# Shaping an antibody against a glutaredoxin

A glutamate on a surface loop marks this site on the target, a glutaredoxin family protein from Oceanidesulfovibrio. The binder is an antibody Fv, and both of its chains meet that loop. All structures and effects on binding described here come from computation, and none has been measured.

Target sequence: MTKPKLFALSTCVHCAKVKELLISLNVDFDTLYVDRLAGDERNHRMRELKGYNPEISFPTLVVGDQVVIGAKEQRIREILLGE

Starting binder: VH: EVQLVESGGGLVQPGGSLRLSCAASGFDLNIYRINWVRQAPGKGLEWVGEIINIFGWGTTHYAESVKGRFTISRDDSKNSLYLQMNSLKTEDTAVYYCARRSISGGDDDDDPGGFDPWGQGTTVTVSS VL: DIVMTQTPLSLSVTPGQPASISCKSSQSLLHKNGNTYLNWVLQKPGQSPQRLIYEVSNRASGVPDRFSGSGSGTDFTLKISRVEAEDVGVYYCMQSLELPTFGQGTKLEIK

Modelled complex:
Amino acid sequence: MTKPKLFALSTCVHCAKVKELLISLNVDFDTLYVDRLAGDERNHRMRELKGYNPEISFPTLVVGDQVVIGAKEQRIREILLGE
Amino acid sequence: EVQLVESGGGLVQPGGSLRLSCAASGFDLNIYRINWVRQAPGKGLEWVGEIINIFGWGTTHYAESVKGRFTISRDDSKNSLYLQMNSLKTEDTAVYYCARRSISGGDDDDDPGGFDPWGQGTTVTVSS
Amino acid sequence: DIVMTQTPLSLSVTPGQPASISCKSSQSLLHKNGNTYLNWVLQKPGQSPQRLIYEVSNRASGVPDRFSGSGSGTDFTLKISRVEAEDVGVYYCMQSLELPTFGQGTKLEIK
């Protein structure tokens, strides 16, 4: 299974909910806090996010070729657990 | 409590300039996307432009019809943004709304790209 | 810019009867993430626009079941199964795949 990548803001309540869900499912994942980036790295990551989510919103969870936009718990469970 | 208020509309001659203001209250403009949308008399909605602001990552985008003539800027000290309109044409006559576009989405029934709130609008008339 | 074309531009409907509005885009609204970025909004008389439907068929919070969206690629439809008096206003399709653009609007009136 491809390691999930979570695009997030550090002050975002919905981002925290998704992170807590992933932890509760014992999933190994990366969190990218876009508001903590600067300069070229931030620009690069914002363009990457736009490639997955043209509306540029948070959270955005990427699992392989699948993208979940928003804190959609049922969808996240379906992707990660096969439900 | 979350509110946007537009101001600065008025009558201006073709070729003239006008600056609209959008004052925000109840939220911080630094992590929100603010859009300008206009509605000509008796016509539909037309998106004009946006400013995307995520803690220093900032960009502006404009509709082709206003690119090169309109500029969106912000003043964080006043929790406000501006629409500078130059080289105005009669077809720019409209009610101008600012609207917040959410960058954070929640549960199954949320659209994180939705426009909410909208201001009440300010009227720009471009006429000789 | 992606051009959005609505038909009809005006509808007059007897309460309780269905209504259907078509929207066509100048290019596909399907993104490689699998989502199709077609939205419907309503502007009631004297009000700011409000969300109705996002990603073709998902009703926004508080939108009654009588509203449904369908379509794919470049062809989309909004249906109201039974029109009620509070449904009057102007309906817009809008694409959010790129810089937003709106259809011309469809005015719904009660007859």

Numbering is sequential along each chain. Residues marked heavy-chain or light-chain are the binder's.

At the start, the target's glutamate, Glu55, meets heavy-chain Arg33 and Arg101 and light-chain Tyr37 and Ser96. The third heavy-chain loop, CDR-H3, pairs its backbone with target Phe58 and Ala71. Each mutant is built on the running best and compared with it, and its substitutions carry forward only if it takes over that role.

## Heavy-chain Ile103 to Tyr and Gly106 to Tyr, light-chain Asn35 to Trp

What do these three aromatic substitutions do? Heavy-chain Ile103 shares a backbone hydrogen bond with target Phe58. Heavy-chain Gly106 skims the target around His14 and Ala71, and light-chain Asn35 grazes target Ile69.

The mutant is predicted to bind worse. Heavy-chain Tyr103 rests on target Phe58 and the tryptophan on target Ile69, but CDR-H3 loses its backbone bonds to target Phe58 and Ala71. The added bulk may displace the loop, though no single substitution can be blamed.

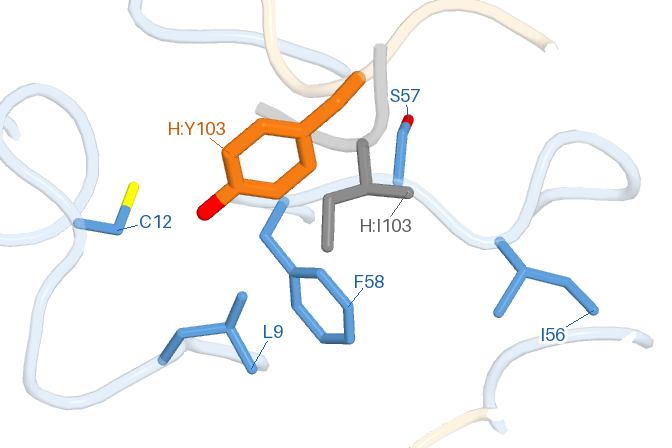
Heavy-chain Ile103 to Tyr near target Ser57 and Phe58, with the old side chain gray, the new one orange and target residues blue. Here and below, any dashes link polar atoms that lie close in one sampled model; the text follows the consensus of the predictions, so the two can differ.

## Light-chain Lys32 to Gln

Light-chain Lys32 only brushes target Gly51. What happens when neutral glutamine replaces it?

The substitution is predicted to weaken binding. Glutamine makes the same faint contact, while heavy-chain Gly105 loses its backbone bond to target Ala71. The local contacts do not explain this result.

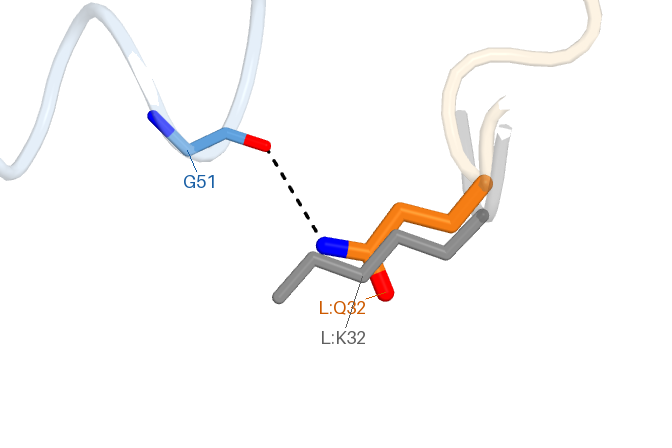
Light-chain Lys32 to Gln beside target Gly51.

## Heavy-chain Ser104 to Gln

How does glutamine compare with heavy-chain Ser104, which scarcely reaches target Cys12, His14 and Phe58?

This mutant is predicted to bind better and becomes the running best. Glutamine lies against target Cys12, and heavy-chain Ile31 now meets target Leu9. The longer side chain probably fills space that serine leaves open.

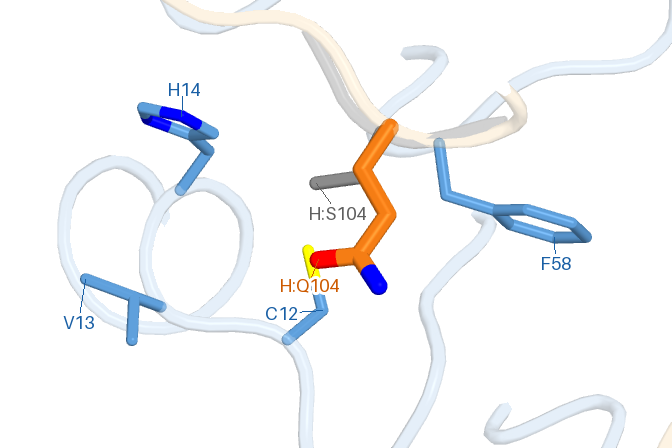
Heavy-chain Ser104 to Gln with target Cys12, Val13, His14 and Phe58.

## Heavy-chain Ile103 to Val

Heavy-chain Ile103 now engages target Phe58 through both backbone and side chain. What if it is trimmed to valine?

Binding is predicted to weaken. The backbone bond survives, but the packing against the phenylalanine disappears. Isoleucine's extra carbon seems to supply a hydrophobic fit that new contacts elsewhere do not replace.

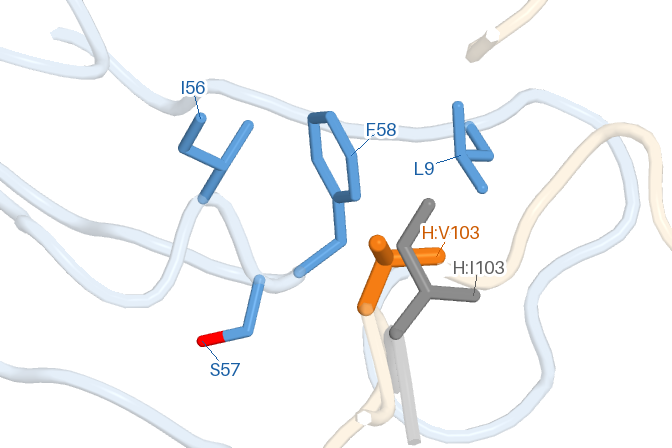
Heavy-chain Ile103 to Val with target Leu9, Ile56, Ser57 and Phe58.

## Heavy-chain Gly105 to Ala

What does alanine's methyl group do at heavy-chain Gly105, whose backbone bonds to target Phe58 and Ala71?

Predicted binding is about the same, so glycine stays. Alanine keeps the bond to target Phe58 and loses the other, while heavy-chain Trp57 gains packing against target Asn43. These changes may offset each other.

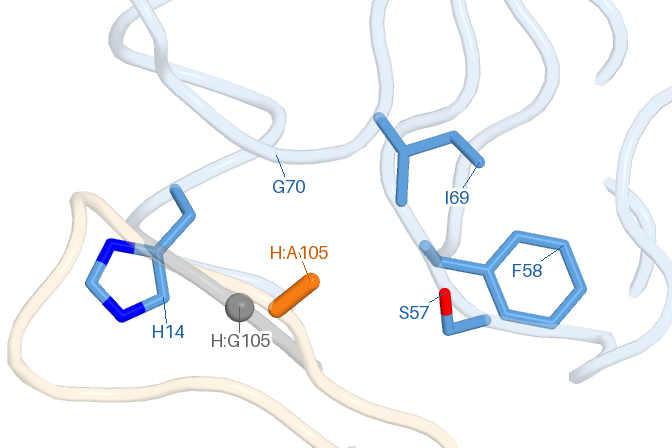
Heavy-chain Gly105 to Ala near target His14, Phe58 and Gly70.

## Heavy-chain Arg101 to Phe and Gly106 to Pro, light-chain Tyr37 to Gln

Heavy-chain Arg101 forms a salt bridge with target Glu55, heavy-chain Gly106 now bonds to the backbone of target Ala71, and light-chain Tyr37 covers target Pro54 and Glu55. What follows from replacing all three?

The mutant is predicted to bind far worse. It cannot be placed reliably on the target, so its contacts are unknown. Each substitution could contribute: phenylalanine has no charge, proline has no backbone NH to donate, and glutamine has no ring.

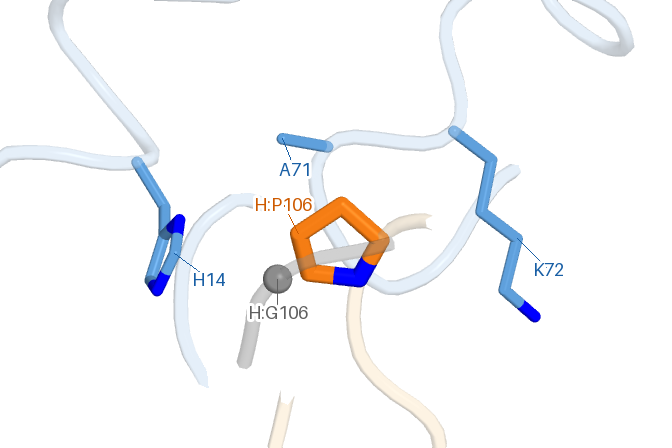
Heavy-chain Gly106 to Pro with target His14, Ala71 and Lys72.

## Light-chain Tyr37 to Lys

How does lysine fare in place of light-chain Tyr37, which lies against target Pro54 and Glu55?

This single substitution is predicted to weaken binding greatly, again leaving no dependable binding arrangement. Although lysine could complement the glutamate's charge, its flexible chain apparently cannot replace the ring's broad packing surface.

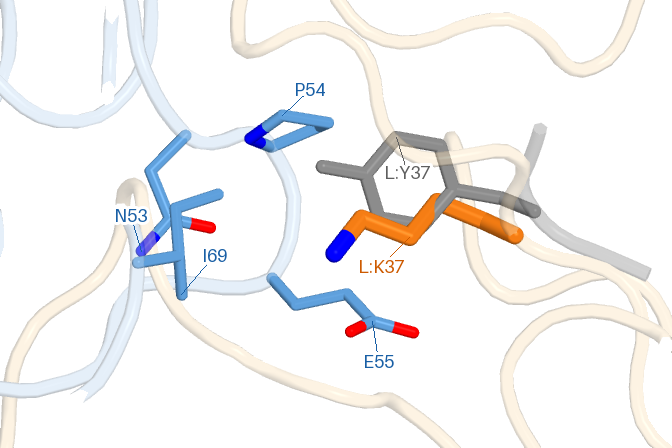
Light-chain Tyr37 to Lys, laid onto the earlier design's pose, near target Pro54 and Glu55.

## Heavy-chain Phe55 to Ser

In CDR-H2, heavy-chain Phe55 presses against target Asp35. What changes with serine there?

The mutant is predicted to bind better and takes over as the running best. Serine only grazes target Asp35 and Arg42, and heavy-chain Gln104 gains contact with target Leu9. A small polar group may suit this charged patch better than a hydrophobic ring that screens it from water.

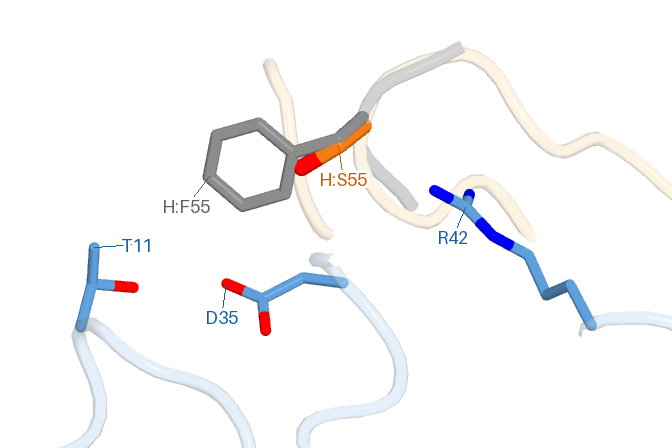
Heavy-chain Phe55 to Ser with target Thr11, Asp35 and Arg42.

## Heavy-chain Gly105 to Ala and Gly113 to Pro, light-chain Ser96 to Thr

Heavy-chain Gly105 bonds to the backbone of target Phe58 and Ala71. Heavy-chain Gly113 skims target Glu55, which light-chain Ser96 both touches and hydrogen-bonds. How do these substitutions act together?

They are predicted to strengthen binding, and all three enter the running best. Each position keeps its contacts. Heavy-chain Asp110 and Asp111 now engage target His14, while heavy-chain Trp57 and Gln104 give up some contacts.

Replacing glycines may stiffen CDR-H3 in a useful shape. Alanine alone makes little difference in an earlier background, however, and the credit cannot be divided.

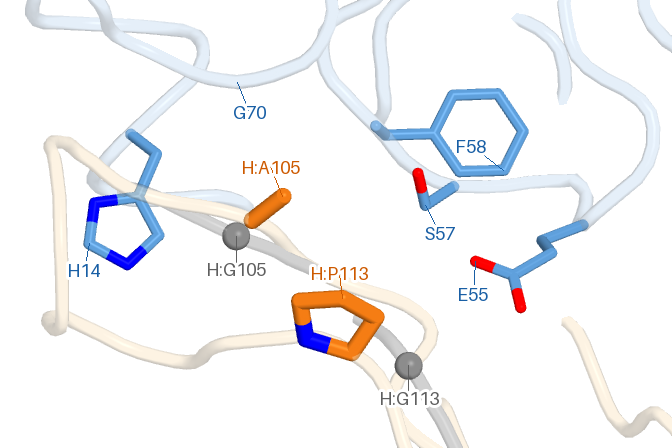
Heavy-chain Gly105 to Ala and Gly113 to Pro near target His14, Glu55 and Phe58.

## Heavy-chain Gln104 to Thr and Asp107 to Ala, light-chain Asn33 to Tyr

What happens when two side chains shrink and another grows? Heavy-chain Gln104 rests on target Cys12, and heavy-chain Asp107 on target Ala71 and Lys72. Light-chain Asn33 bonds to the backbone of target Tyr52 and touches target Val67.

Predicted binding hardly moves, and the running best stands. Threonine keeps the cysteine contact, alanine largely withdraws, and tyrosine trades the hydrogen bond for packing against target Tyr52, Asp65 and Val67. Gains and losses may cancel.

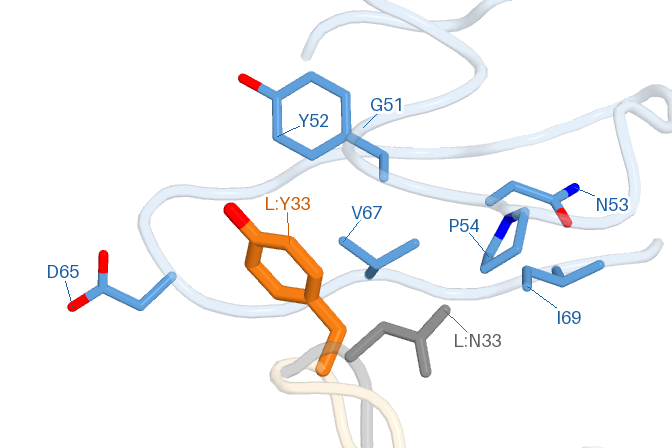
Light-chain Asn33 to Tyr near target Tyr52, Asp65 and Val67.

## Heavy-chain Arg33 to Ile

Heavy-chain Arg33 hydrogen-bonds to the backbone of target Glu55 and Ile56. What does nonpolar isoleucine do there?

The mutant is predicted to bind about as well, and arginine stays. Isoleucine makes only glancing contact. Heavy-chain Arg101 exchanges its salt bridge with target Glu55 for packing and a bond to that residue's backbone, which may compensate.

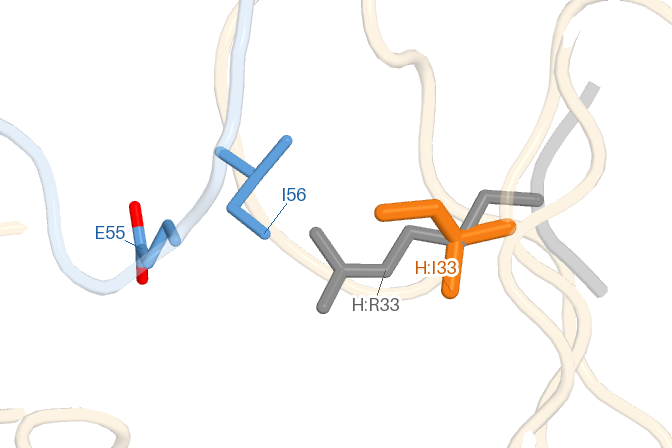
Heavy-chain Arg33 to Ile beside target Glu55 and Ile56.

## Light-chain His31 to Trp

Light-chain His31 bonds to the backbone of target Gly51 and leans on target Tyr52 and Pro54. How does the larger tryptophan compare?

Predicted binding is essentially unchanged, so histidine remains. Tryptophan keeps the hydrogen bond and the proline contact but loses packing against target Tyr52. Either ring seems to serve, perhaps because both carry an NH donor.

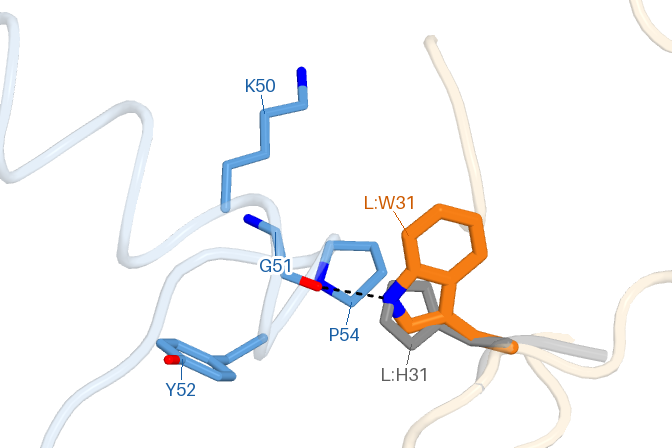
Light-chain His31 to Trp with target Lys50, Gly51, Tyr52 and Pro54.

## Light-chain Lys32 to Ser, Tyr37 to Arg and Thr96 to Val

Light-chain Lys32 brushes target Gly51, light-chain Tyr37 covers target Pro54 and Glu55, and light-chain Thr96 hydrogen-bonds to that glutamate. What comes of changing them together?

This mutant is predicted to bind far worse, and it shifts on the target. Arginine forms a salt bridge with target Glu55, but serine and valine find no stable partner, and CDR-H3 loses its backbone bonds to target Ala71. The new charge pair apparently cannot repay the combined losses.

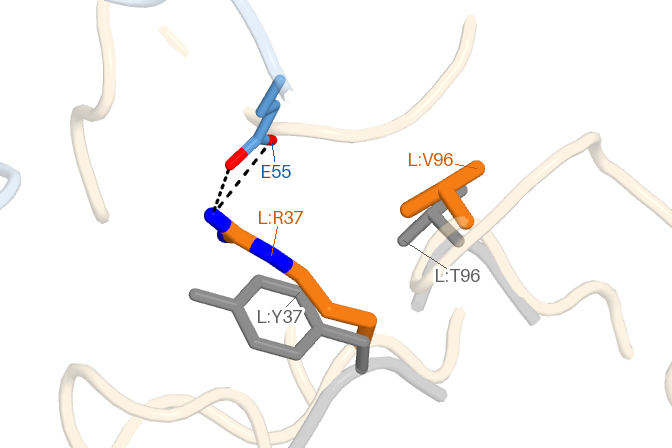
Light-chain Tyr37 to Arg and Thr96 to Val around target Glu55, with the old binder laid onto the new pose.

## Heavy-chain Ala105 to Ser

Does serine's hydroxyl make a difference at heavy-chain Ala105, which pairs with the backbone of target Phe58 and Ala71?

The mutant is predicted to bind much as before, and alanine is retained. Both bonds persist, suggesting that the backbone matters more here than the choice among small side chains.

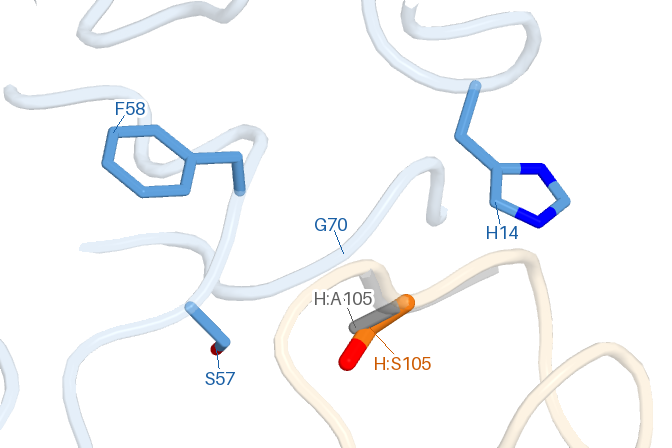
Heavy-chain Ala105 to Ser with target His14, Ser57, Phe58 and Gly70.

## Heavy-chain Ile52 to Pro, light-chain Asn33 to Asp and Tyr37 to Asn

Heavy-chain Ile52 grazes target Ile56, light-chain Asn33 engages target Tyr52 and Val67, and light-chain Tyr37 lies over target Pro54 and Glu55. How does this set of substitutions fare?

It is predicted to weaken binding greatly. The binder moves, the new proline and asparagine hold no consistent contact, and aspartate merely skims target Lys72. Heavy-chain Ile103 also loses its hold on target Phe58. Removing the tyrosine ring is a plausible cause, though the other substitutions may contribute.

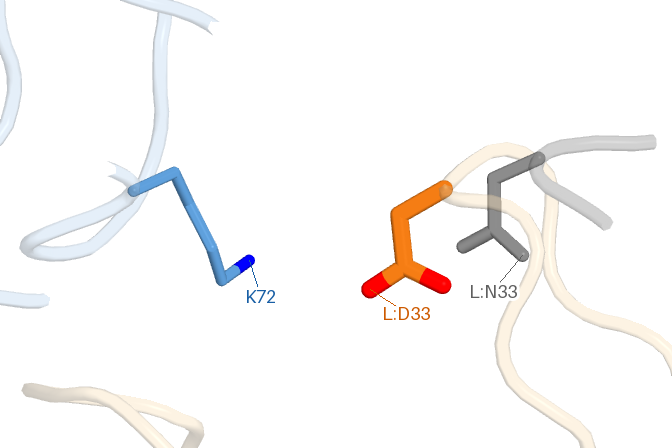
Light-chain Asn33 to Asp near target Lys72, with the old binder laid onto the new pose.

## Heavy-chain Ser102 to Gly

What if heavy-chain Ser102, in faint contact with target Ile56, becomes glycine?

Predicted binding stays level, and serine is kept. The faint contact remains, and heavy-chain Trp57 regains packing against target Met46. The serine side chain appears to contribute little.

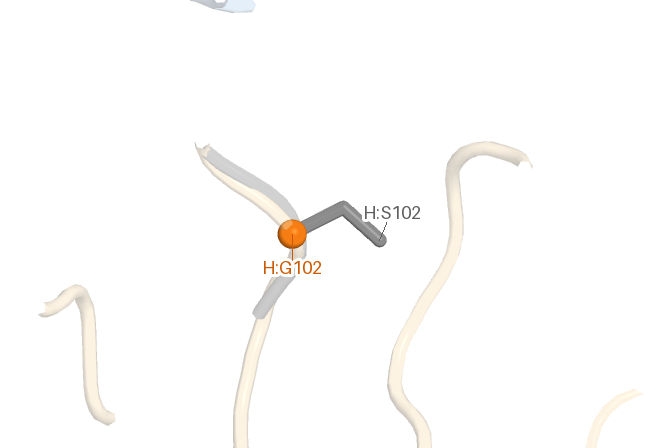
Heavy-chain Ser102 to Gly, with no target residue close enough to be drawn.

## Heavy-chain Gln104 to Tyr

Heavy-chain Gln104 sits against target Cys12. What does tyrosine do in its place?

The mutant is predicted to bind about equally well, so glutamine stays. Tyrosine reaches target Leu9 as well as Cys12. Glutamine, threonine and tyrosine all pack against the cysteine where serine falls short, suggesting that this contact matters more than further bulk.

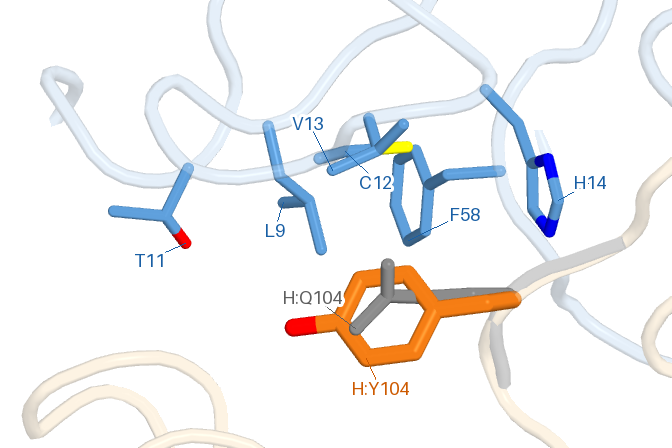
Heavy-chain Gln104 to Tyr near target Leu9, Cys12, His14 and Phe58.

## The resulting design

The overall best design is: VH: EVQLVESGGGLVQPGGSLRLSCAASGFDLNIYRINWVRQAPGKGLEWVGEIINISGWGTTHYAESVKGRFTISRDDSKNSLYLQMNSLKTEDTAVYYCARRSIQAGDDDDDPPGFDPWGQGTTVTVSS VL: DIVMTQTPLSLSVTPGQPASISCKSSQSLLHKNGNTYLNWVLQKPGQSPQRLIYEVSNRASGVPDRFSGSGSGTDFTLKISRVEAEDVGVYYCMQTLELPTFGQGTKLEIK

It carries heavy-chain Phe55 to Ser, Ser104 to Gln, Gly105 to Ala and Gly113 to Pro, plus light-chain Ser96 to Thr. It is predicted to bind far better than the start, and its interface is modelled with confidence.

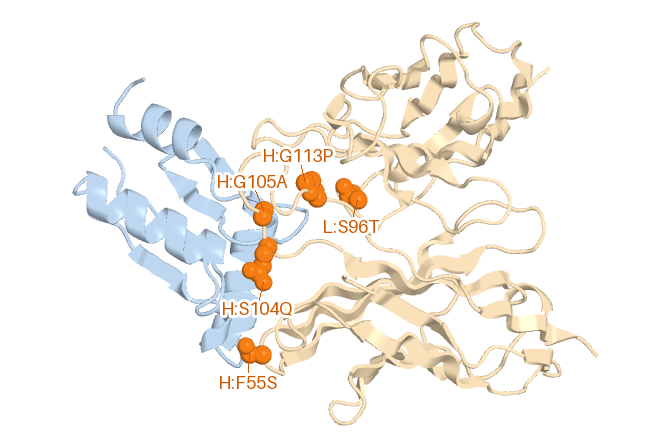
The whole final complex, with the target pale blue, the binder pale orange and side chains that differ from the start as orange spheres.

## What this target wants from a binder

Around target Pro54 and Glu55, the predictions favor tyrosine at light-chain position 37. Every mutant lacking it is predicted to bind far worse, although only lysine is tested alone. The best design also surrounds the glutamate with heavy-chain Arg101 and a hydroxyl at light-chain position 96, neither tested separately.

Along target Phe58 and Ala71, the predictions favor intact backbone pairing with CDR-H3. In the heavy chain, that goes with isoleucine at 103, a side chain at 104 that reaches target Cys12, a small residue at 105 and probably glycine at 106. Heavy-chain Ala105 and Pro113 with light-chain Thr96 are favored as a set. Near target Asp35 and Arg42, small polar serine is preferred to phenylalanine at heavy-chain position 55.

The predictions argue against trading the ring of light-chain Tyr37 for a charge, shortening heavy-chain Ile103, replacing light-chain Lys32 with glutamine, or adding several bulky rings at the expense of backbone hydrogen bonds.